# A nanobody against a Cryobacterium ArsR-family regulator

The starting design is a 126-residue nanobody that sets all three CDRs against an ArsR-family DNA-binding transcriptional regulator from Cryobacterium. Structures and binding effects here are computed, and none has been tested by experiment.

Target sequence: MHADAHGAVTYDIVYLLPAVDVVAELANPVRMKIILALRETEMSANHLADIVDGSPRIVARQLARPSAAGIVAERNHGLRVFYCLANEHVADLAINGVLQAQHAVPTEPDTRPSP

Starting nanobody: EVQLQASGGGLVQAGGSLRLSCAASGRTPGLFAMAWFRQAPGKEREFVTAISWLIGYTSYTDSVKGRFTISRDNAKNTVYLEMNSLKPEDTAVYYCATSDRPITTRSVSPGDYDYWGQGTQVTVSS

Backbone model:
């Protein structure tokens, strides 16, 4: 037990701490919205700003760390910069966060349409 | 389980307008997108439009772009389809659909959707 727990902690340190850093980048409603939006298609900072009810400068600031961390990528189409997901893993985390939150919200039995 | 109630269909002259609604009830948490499909007589169900619940992103099939607008009211768990400049080829039964799975507005296959409304008839006469 204790030796197996020490071995599991060693593997946890190799992967768990970097995984915590990835999760930490999602711990922000604006960044979660951006990640979920980028599931639909790649988008410019202006388009993302409209989605999050913010400004392109706010979007660029919010994405600086995720971009440096390889969670989102930048692509150029001429002079315009578009953001996209580097892979599906961060979006899957955001999706699972939403699904978990929705399980915590009570289902109302009276939400059915009235006759 | 999710129950969908589509309404608002009817008979309208070409060039006219209709507004469809789709109200979701039952266990509605977890909806990522809701879509409208339509089925003309003798044809397969085809994708028309979808909207993301969380972010409001919309997608449209080419034949309805500029004429149809999808919108959502998250407080009422309802989506709307505003149909303008209607043409006889828009005649169909319109179905709303959703899923417990994390679908997007790019999920255009009927097989991507687990829950379906009964449909509402739209008839556009020339």
């Amino acid at each position: 037990m204790h030796a197996d727990a020490h071995g599991a902690v060693t593997y946890d340190i190799v992967y768990l701490l970097p995984a915590v850093d990835v999760v930490a980048e999602l711990a922000n409603p604006v960044r979660m919205k951006i990640i979920l939006a980028l599931r639909e298609t790649e988008m410019s900072a202006n388009h993302l700003a409209d989605i999050v009810d913010g400004s392109p400068r706010i979007v660029a600031r919010q994405l600086a760390r995720p971009s440096a961390a390889g969670i989102v990528a930048e692509r150029n189409h001429g002079l315009r910069v578009f953001y996209c997901l580097a892979n599906e893993h961060v979006a899957d985390l955001a999706i699972n966060g939403v699904l978990q939150a929705q399980h915590a919200v009570p289902t109302e039995p009276d939400t059915r349409p009235s006759p | 389980e999710v129950q969908l109630q589509a309404s608002g269909g009817g008979l309208v002259q070409a060039g006219g307008s209709l507004r469809l609604s789709c109200a979701a009830s039952g266990r509605t948490p977890g909806l990522f997108a809701m879509a409208w499909f339509r089925q003309a007589p003798g044809k397969e169900r085809e994708f028309v439009t979808a909207i993301s619940w969380l972010i409001g992103y919309t997608s449209y099939t080419d034949s309805v772009k500029g004429r149809f607008t999808i919108s959502r009211d998250n407080a009422k768990n309802t989506v709307y389809l505003e149909m303008n400049s209607l043409k006889p080829e828009d005649t169909a039964v319109y179905y709303c659909a959703t899923s417990d799975r994390p679908i997007t507005t790019r999920s255009v296959s009927p097989g991507d959707y687990d829950y379906w409304g009964q449909g509402t008839q739209v008839t556009v006469s020339s």

Numbering runs sequentially along each chain, without an antibody scheme. In CDR1, F32 rests on the target's helical I95, V98 and L99, and the G30 backbone hydrogen-bonds to target Q102. In CDR2, L54 meets target V98, I55 covers target K33, L36 and A37, and Y57 lies across target E40, T41, M43 and H47. In CDR3, P102 and T104 sit against target R39, while T105 and R106 hydrogen-bond to target E40. Replacements always refer to the binder.

## CDR1, CDR2 and the target's helices

In trial 1, the modeled complex suggests that R27Y+L54H greatly loosens binding relative to the starting design. R27 in CDR1 only grazes target T107, whereas L54 has a hydrophobic partner in target V98, which polar histidine may suit less well. The variant has no reliable pose, so its new contacts are unknown.

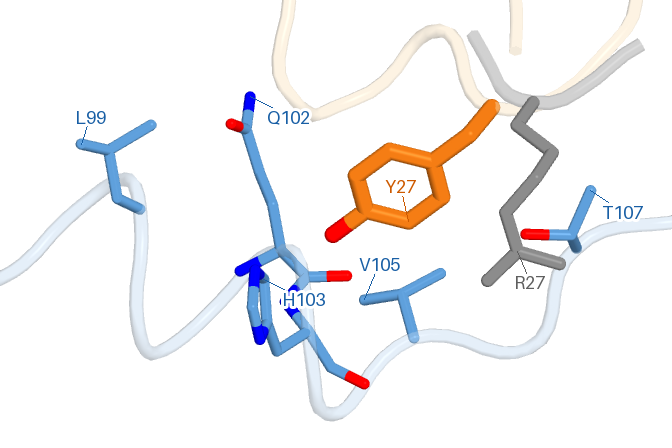
R27Y is overlaid on the earlier pose near target Q102, H103 and T107, with the old side chain gray, the new one orange and target residues blue. In every panel, a dashed line is a polar contact in that particular model; the discussion ignores those that don't recur across predictions.

In trial 2, P29A+F32Y+Y57W is predicted to perform far worse than the running best. P29 in CDR1 is marginal at target T107, but both aromatics are well seated. Tyrosine brings a hydroxyl to the target's nonpolar I95, V98 and L99, and tryptophan needs more room beside target E40. Either could interfere, though no dependable pose shows it.

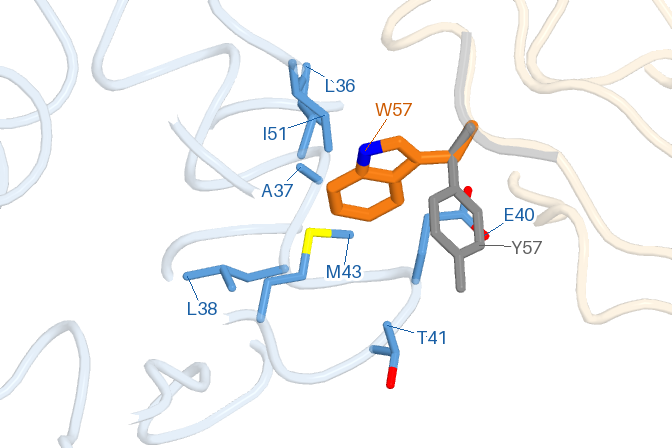
Y57W is overlaid on the earlier pose beside target E40, T41 and M43.

Trial 3, G26A+I55A+T104L, gives a prediction of severely impaired binding. G26 in CDR1 only skims target T107 and E108. Alanine at 55 would cover less of target L36 and A37, and leucine at 104 puts a hydrocarbon beside the charged target R39 and E40. With the pose uncertain, these are only possible causes.

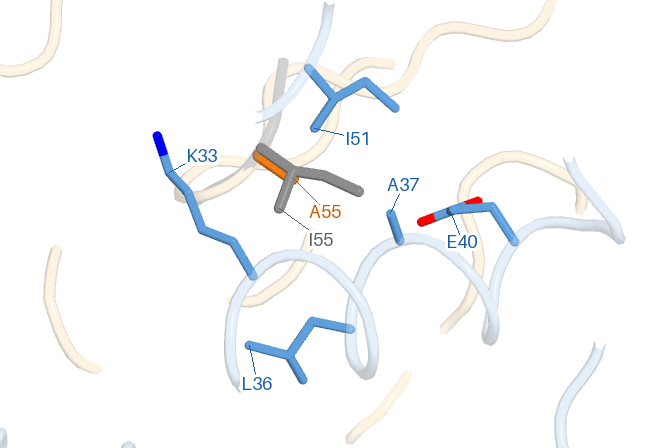
I55A is overlaid on the earlier pose facing target K33, L36 and A37.

Carrying P29L+F32V+I55T, the modeled complex in trial 4 appears far less stable than the running best, and has no settled pose. Besides changing peripheral P29, the variant shrinks the side chain on target I95, V98 and L99 and adds a hydroxyl near target L36. Poorer hydrophobic packing is a plausible cost.

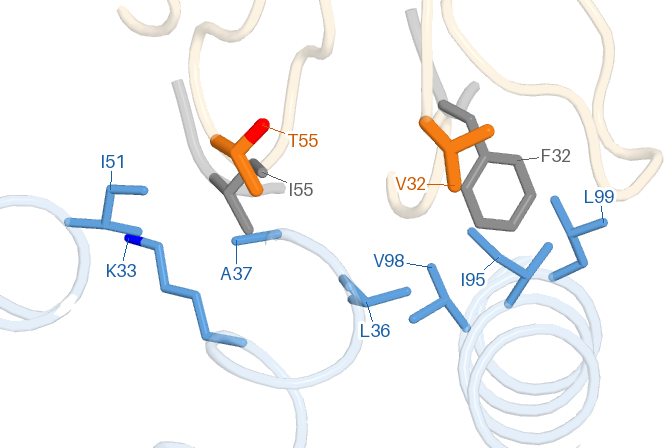
I55T and F32V are shown with target L36, A37, I95, V98 and L99.

In trial 5, modeling suggests that G30I+L54V+D100N loosens binding relative to the running best. A β-branched residue at 30 could disturb the backbone bond to target Q102, and valine at 54 may fall short of target V98. D100 in CDR3 has no lasting target contact to lose. The pose is too uncertain to check either idea.

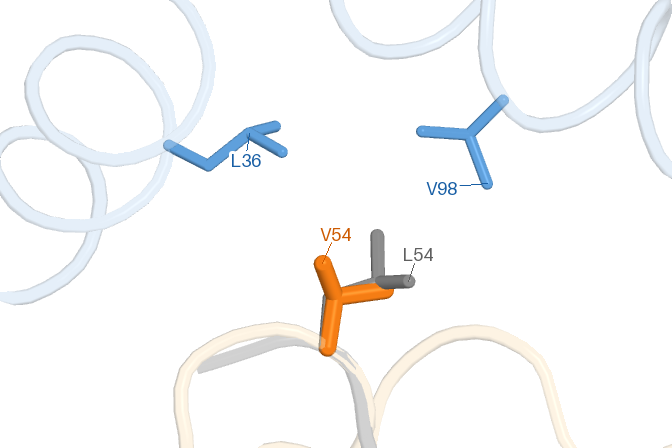
L54V is shown near target L36 and V98.

## The CDR1 loop and the surface around target E40

In trial 6, T28V+L31P is predicted to perform on par with the running best. In CDR1, position 28 goes from no steady contact to a backbone hydrogen bond with target Q102. P31 settles on target I95 and V98, where L31 only brushed Q102. The new contacts do not explain the level outcome, and the starting design stays.

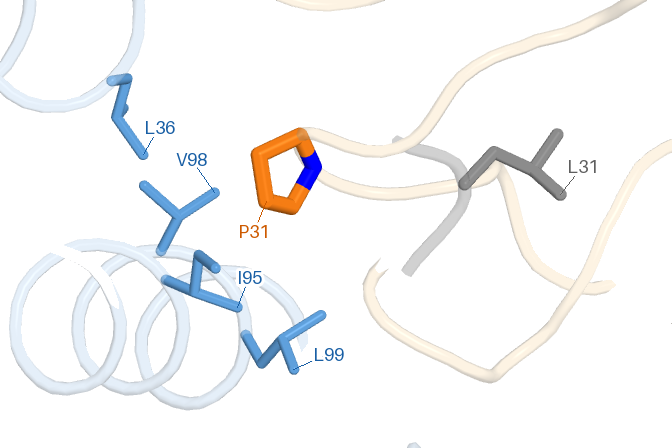
L31P is shown beside target I95, V98 and L99, with the old binder overlaid on the new pose.

For trial 7, R27Q+L31P, the model indicates essentially unaltered binding. The faint contacts of R27 with target T107 and L31 with target Q102 disappear, and neither new residue finds a steady partner. Proline at 31 thus seems tolerated, with contacts that depend on its context. Neither replacement is kept.

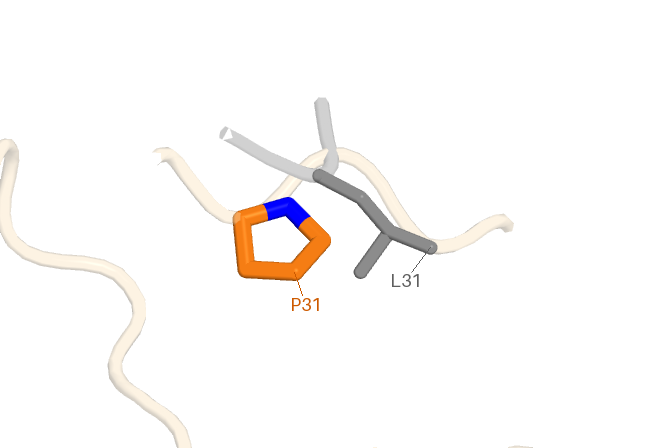
L31P is shown with no target residue close enough to draw.

With P29V+R106Y, the trial 8 complex is predicted to be much less stable than the running best. P29 has little contact to lose, but R106 lies against target E40 and hydrogen-bonds to its backbone. Tyrosine lacks arginine's charge and flexible reach, which may matter here, although no reliable pose emerges.

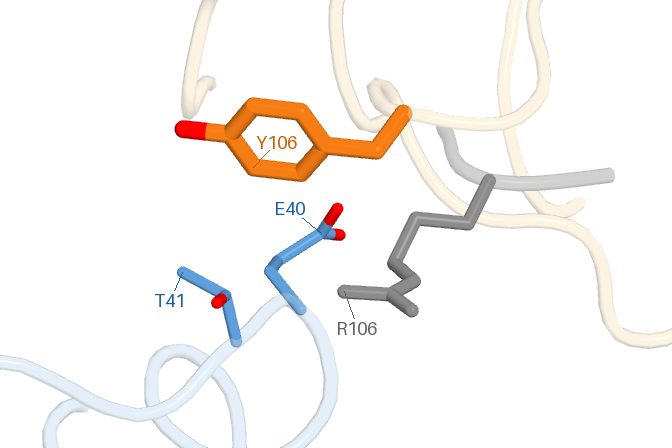
R106Y is shown beside target E40 and T41.

In trial 9, the modeled complex suggests that L31P+S52N+I55V tightens binding relative to the running best. P31 now rests on target V98. In CDR2, S52 hardly reaches target E40, while the longer N52, whose amide is a good donor, hydrogen-bonds to it. V55 keeps target L36 and A37 but gives up K33, and the P29 backbone gains a bond to target Q102. No replacement can be credited alone, and all three enter the new running best.

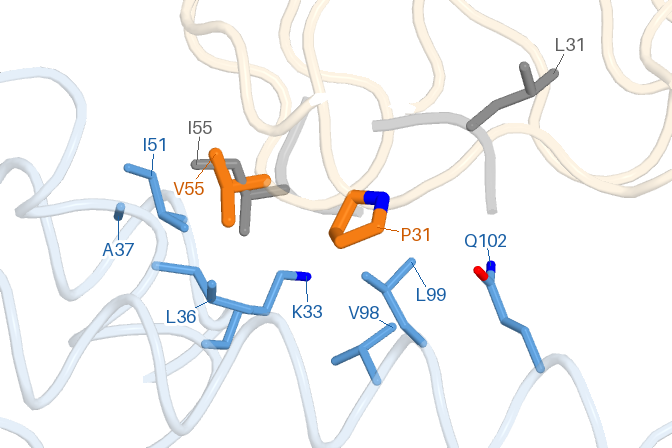
I55V and L31P are shown with target L36, A37 and V98.

In trial 10, P29R+Y57L is predicted to perform worse than the running best. R29 loses the backbone bond that P29 makes to target Q102. L57 keeps target E40 and M43 but trades T41 and H47 for A37 and I51. A broad aromatic ring may cover this partly polar surface better than leucine does.

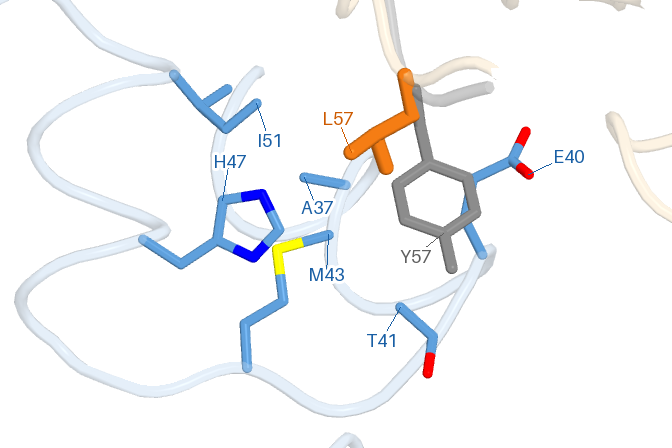
Y57L is shown among target A37, E40, T41, M43, H47 and I51.

## The charged patch at target R39 and its flanks

Trial 11, P29R+T104K, yields a prediction of improved binding. R29 again only grazes target Q102. T104 lies against target R39 and E40, whereas K104 runs along R39 and forms a salt bridge with target E88, which may outweigh the nearness of two positive charges. V55 also regains target K33. Since P29R appears in both this trial and the previous one, the comparison points toward K104 helping and L57 hurting, without isolating either. P29R+T104K joins the running best.

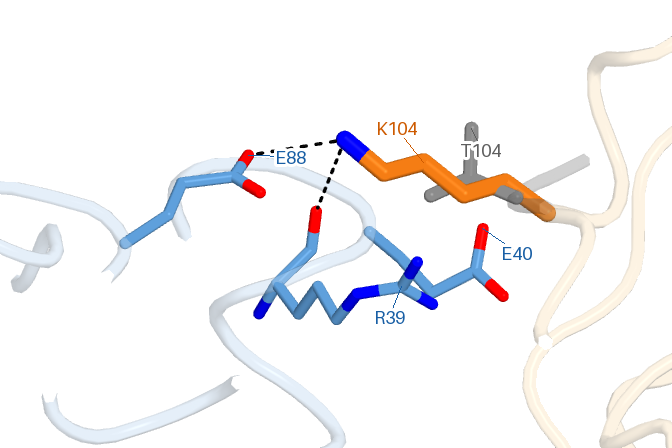
T104K is shown with target R39, E40 and E88.

Carrying G26P+R29H+N52T, the modeled complex in trial 12 appears far less stable than the running best and lacks a trustworthy pose. G26 and R29 only skim target E108 and Q102, though proline could restrict the start of CDR1. The shorter threonine may miss the bond that N52 makes to target E40.

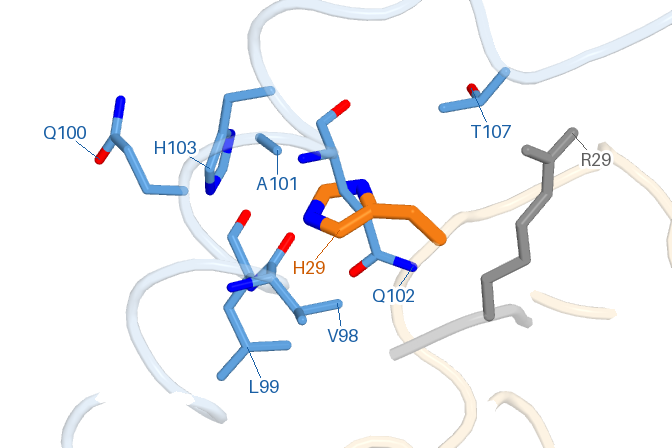
R29H is overlaid on the earlier pose near target L99, Q102 and H103.

In trial 13, modeling suggests that F32V+Y57R+T105V sharply loosens binding relative to the running best. The variant removes the rings lying on target I95 and V98 and on target E40, T41, M43 and H47. Valine also lacks the hydroxyl with which T105 bonds to E40. Arginine could in principle pair with that glutamate, but no credible pose supports this.

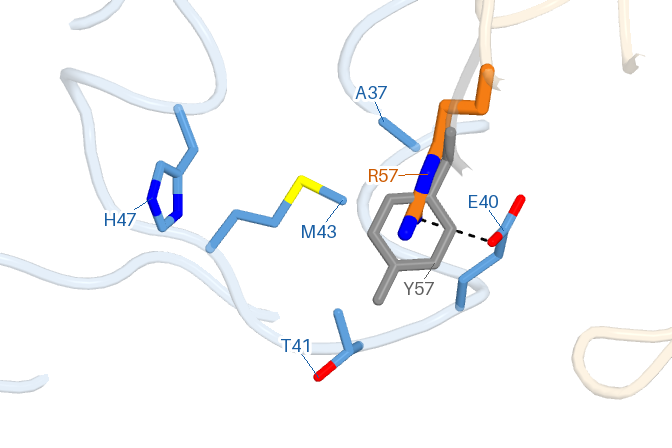
Y57R is shown near target E40, T41, M43 and H47.

In trial 14, V55Q+P102I is predicted to perform much worse than the running best. Glutamine brings a polar amide to the largely nonpolar seat at target L36 and A37. P102 touches target I95 and bonds through its backbone to target R39, a geometry its ring may help to hold. The variant cannot be placed reliably, leaving both explanations tentative.

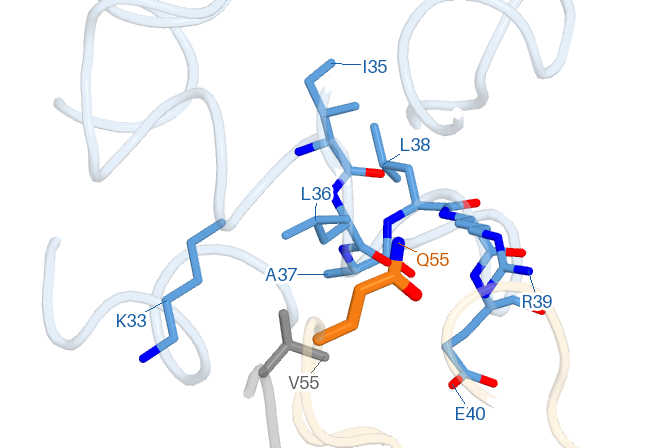
V55Q is overlaid on the earlier pose by target K33, L36 and A37.

For trial 15, R27S+R106L, the model indicates heavily impaired binding. R27 by now rests on target T107, which serine may be too short to reach. Leucine cannot supply the side-chain bond from R106 to the target's E40 backbone. As with tyrosine at 106, no firm pose is found, and a second replacement shares any blame.

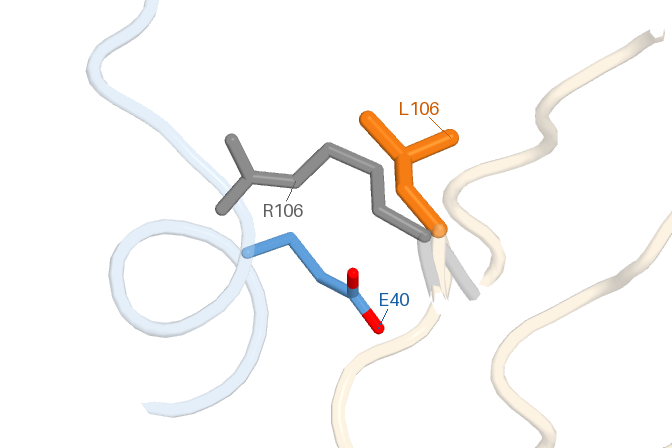
R106L is overlaid on the earlier pose next to target E40.

With R27Q+P102E, the trial 16 complex is predicted to be far less stable than the running best. Q27 keeps only a faint touch on target T107. E102 stays on target I95 and forms a salt bridge with target R39, but the backbone bond to R39 is gone. R27Q was tolerated in trial 7, on an earlier design, so losing the proline is the likelier cause despite the new charge pair.

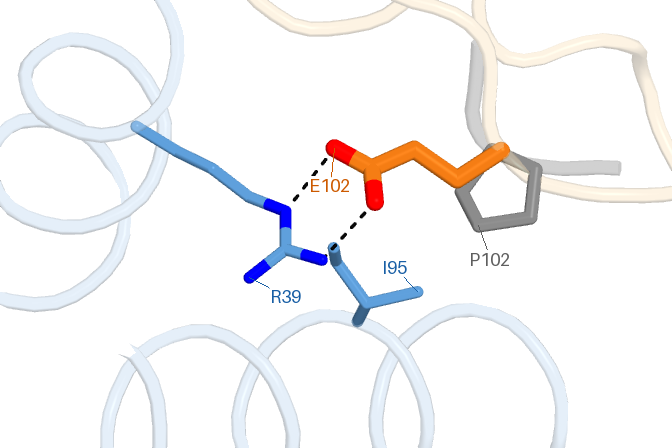
P102E is shown with target R39 and I95.

## The hydrophobic patches and target Q102

In trial 17, the modeled complex suggests that R27Y+F32L+V55Y greatly loosens binding relative to the running best. The variant changes the contact with target T107, removes the ring on target I95 and V98, and puts a bulky tyrosine where valine fits against target K33, L36 and A37. Crowding at 55 is plausible, but there is no dependable pose to confirm it.

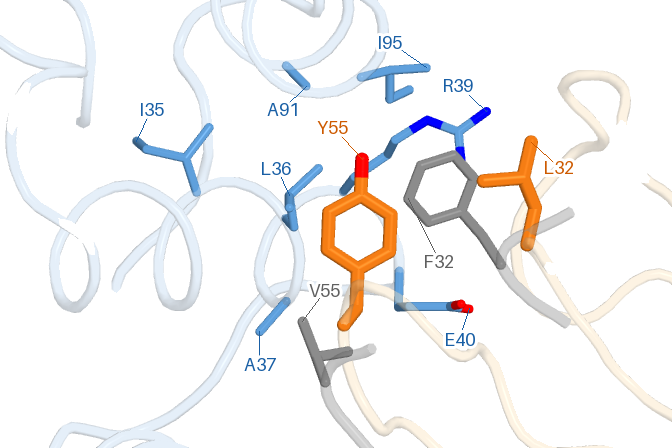
V55Y and F32L are overlaid on the earlier pose near target L36, A37 and I95.

In trial 18, T28V+G30L is predicted to perform better than the running best. V28 gains a backbone bond to target Q102, as in trial 6. L30 keeps glycine's backbone bond and adds side-chain packing on Q102, while R29 comes to rest on target L99. V55 loses target K33 and P102 loses target I95, but the binder's R72 also ends its like-charge approach to K33. CDR1 seems to fit its helix more closely. Both replacements are kept, and neither is tested alone.

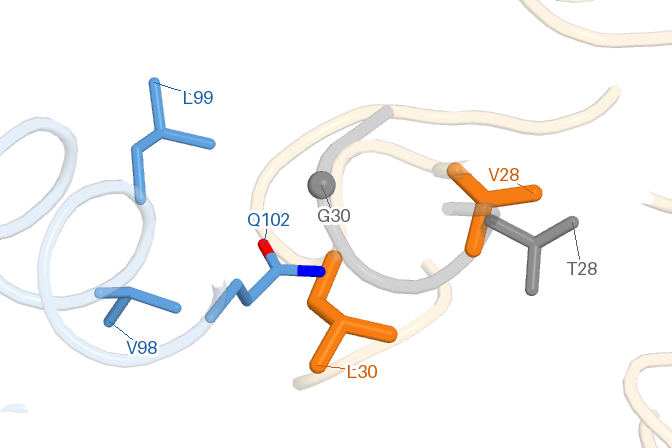
G30L and T28V are shown with target V98, L99 and Q102.

## The interface as a whole

The best design overall is the trial 18 variant, carrying T28V+P29R+G30L+L31P+S52N+I55V+T104K. Its modeled interface is confident, and it is predicted to bind far better than the starting design.

Final nanobody: EVQLQASGGGLVQAGGSLRLSCAASGRVRLPFAMAWFRQAPGKEREFVTAINWLVGYTSYTDSVKGRFTISRDNAKNTVYLEMNSLKPEDTAVYYCATSDRPIKTRSVSPGDYDYWGQGTQVTVSS

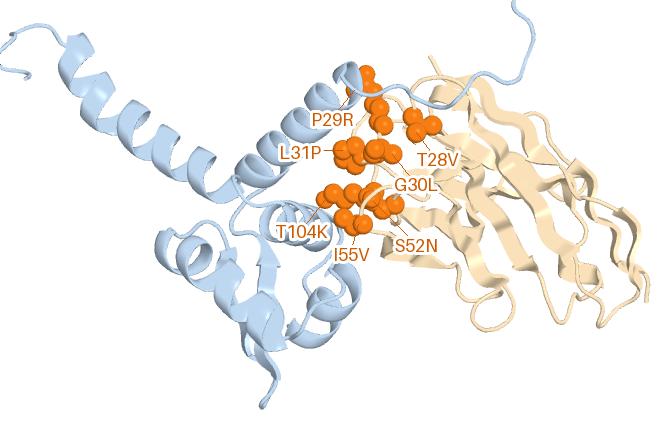
The final complex is shown with the target pale blue, the binder pale orange and side chains that differ from the start as orange spheres.

On the target's I95, V98 and L99 patch, the predictions favor nonpolar cover from binder P31, F32 and L54, with R29 alongside. Target Q102 takes backbone hydrogen bonds from V28 and L30, and its own backbone accepts one from R27. Target L36 and A37 suit a compact, branched hydrophobe at 55, valine or isoleucine.

Around target E40, the predictions favor hydrogen-bond donors at N52 and T105 and the ring of Y57. Target R39 is best served by proline at 102 and by a long, positive side chain at 104 that also reaches target E88.

The predictions disfavor replacing F32, Y57, P102 or R106, and making position 55 polar, tiny or bulky. Each of these warnings comes from combined replacements, so the cost of any single one remains an inference.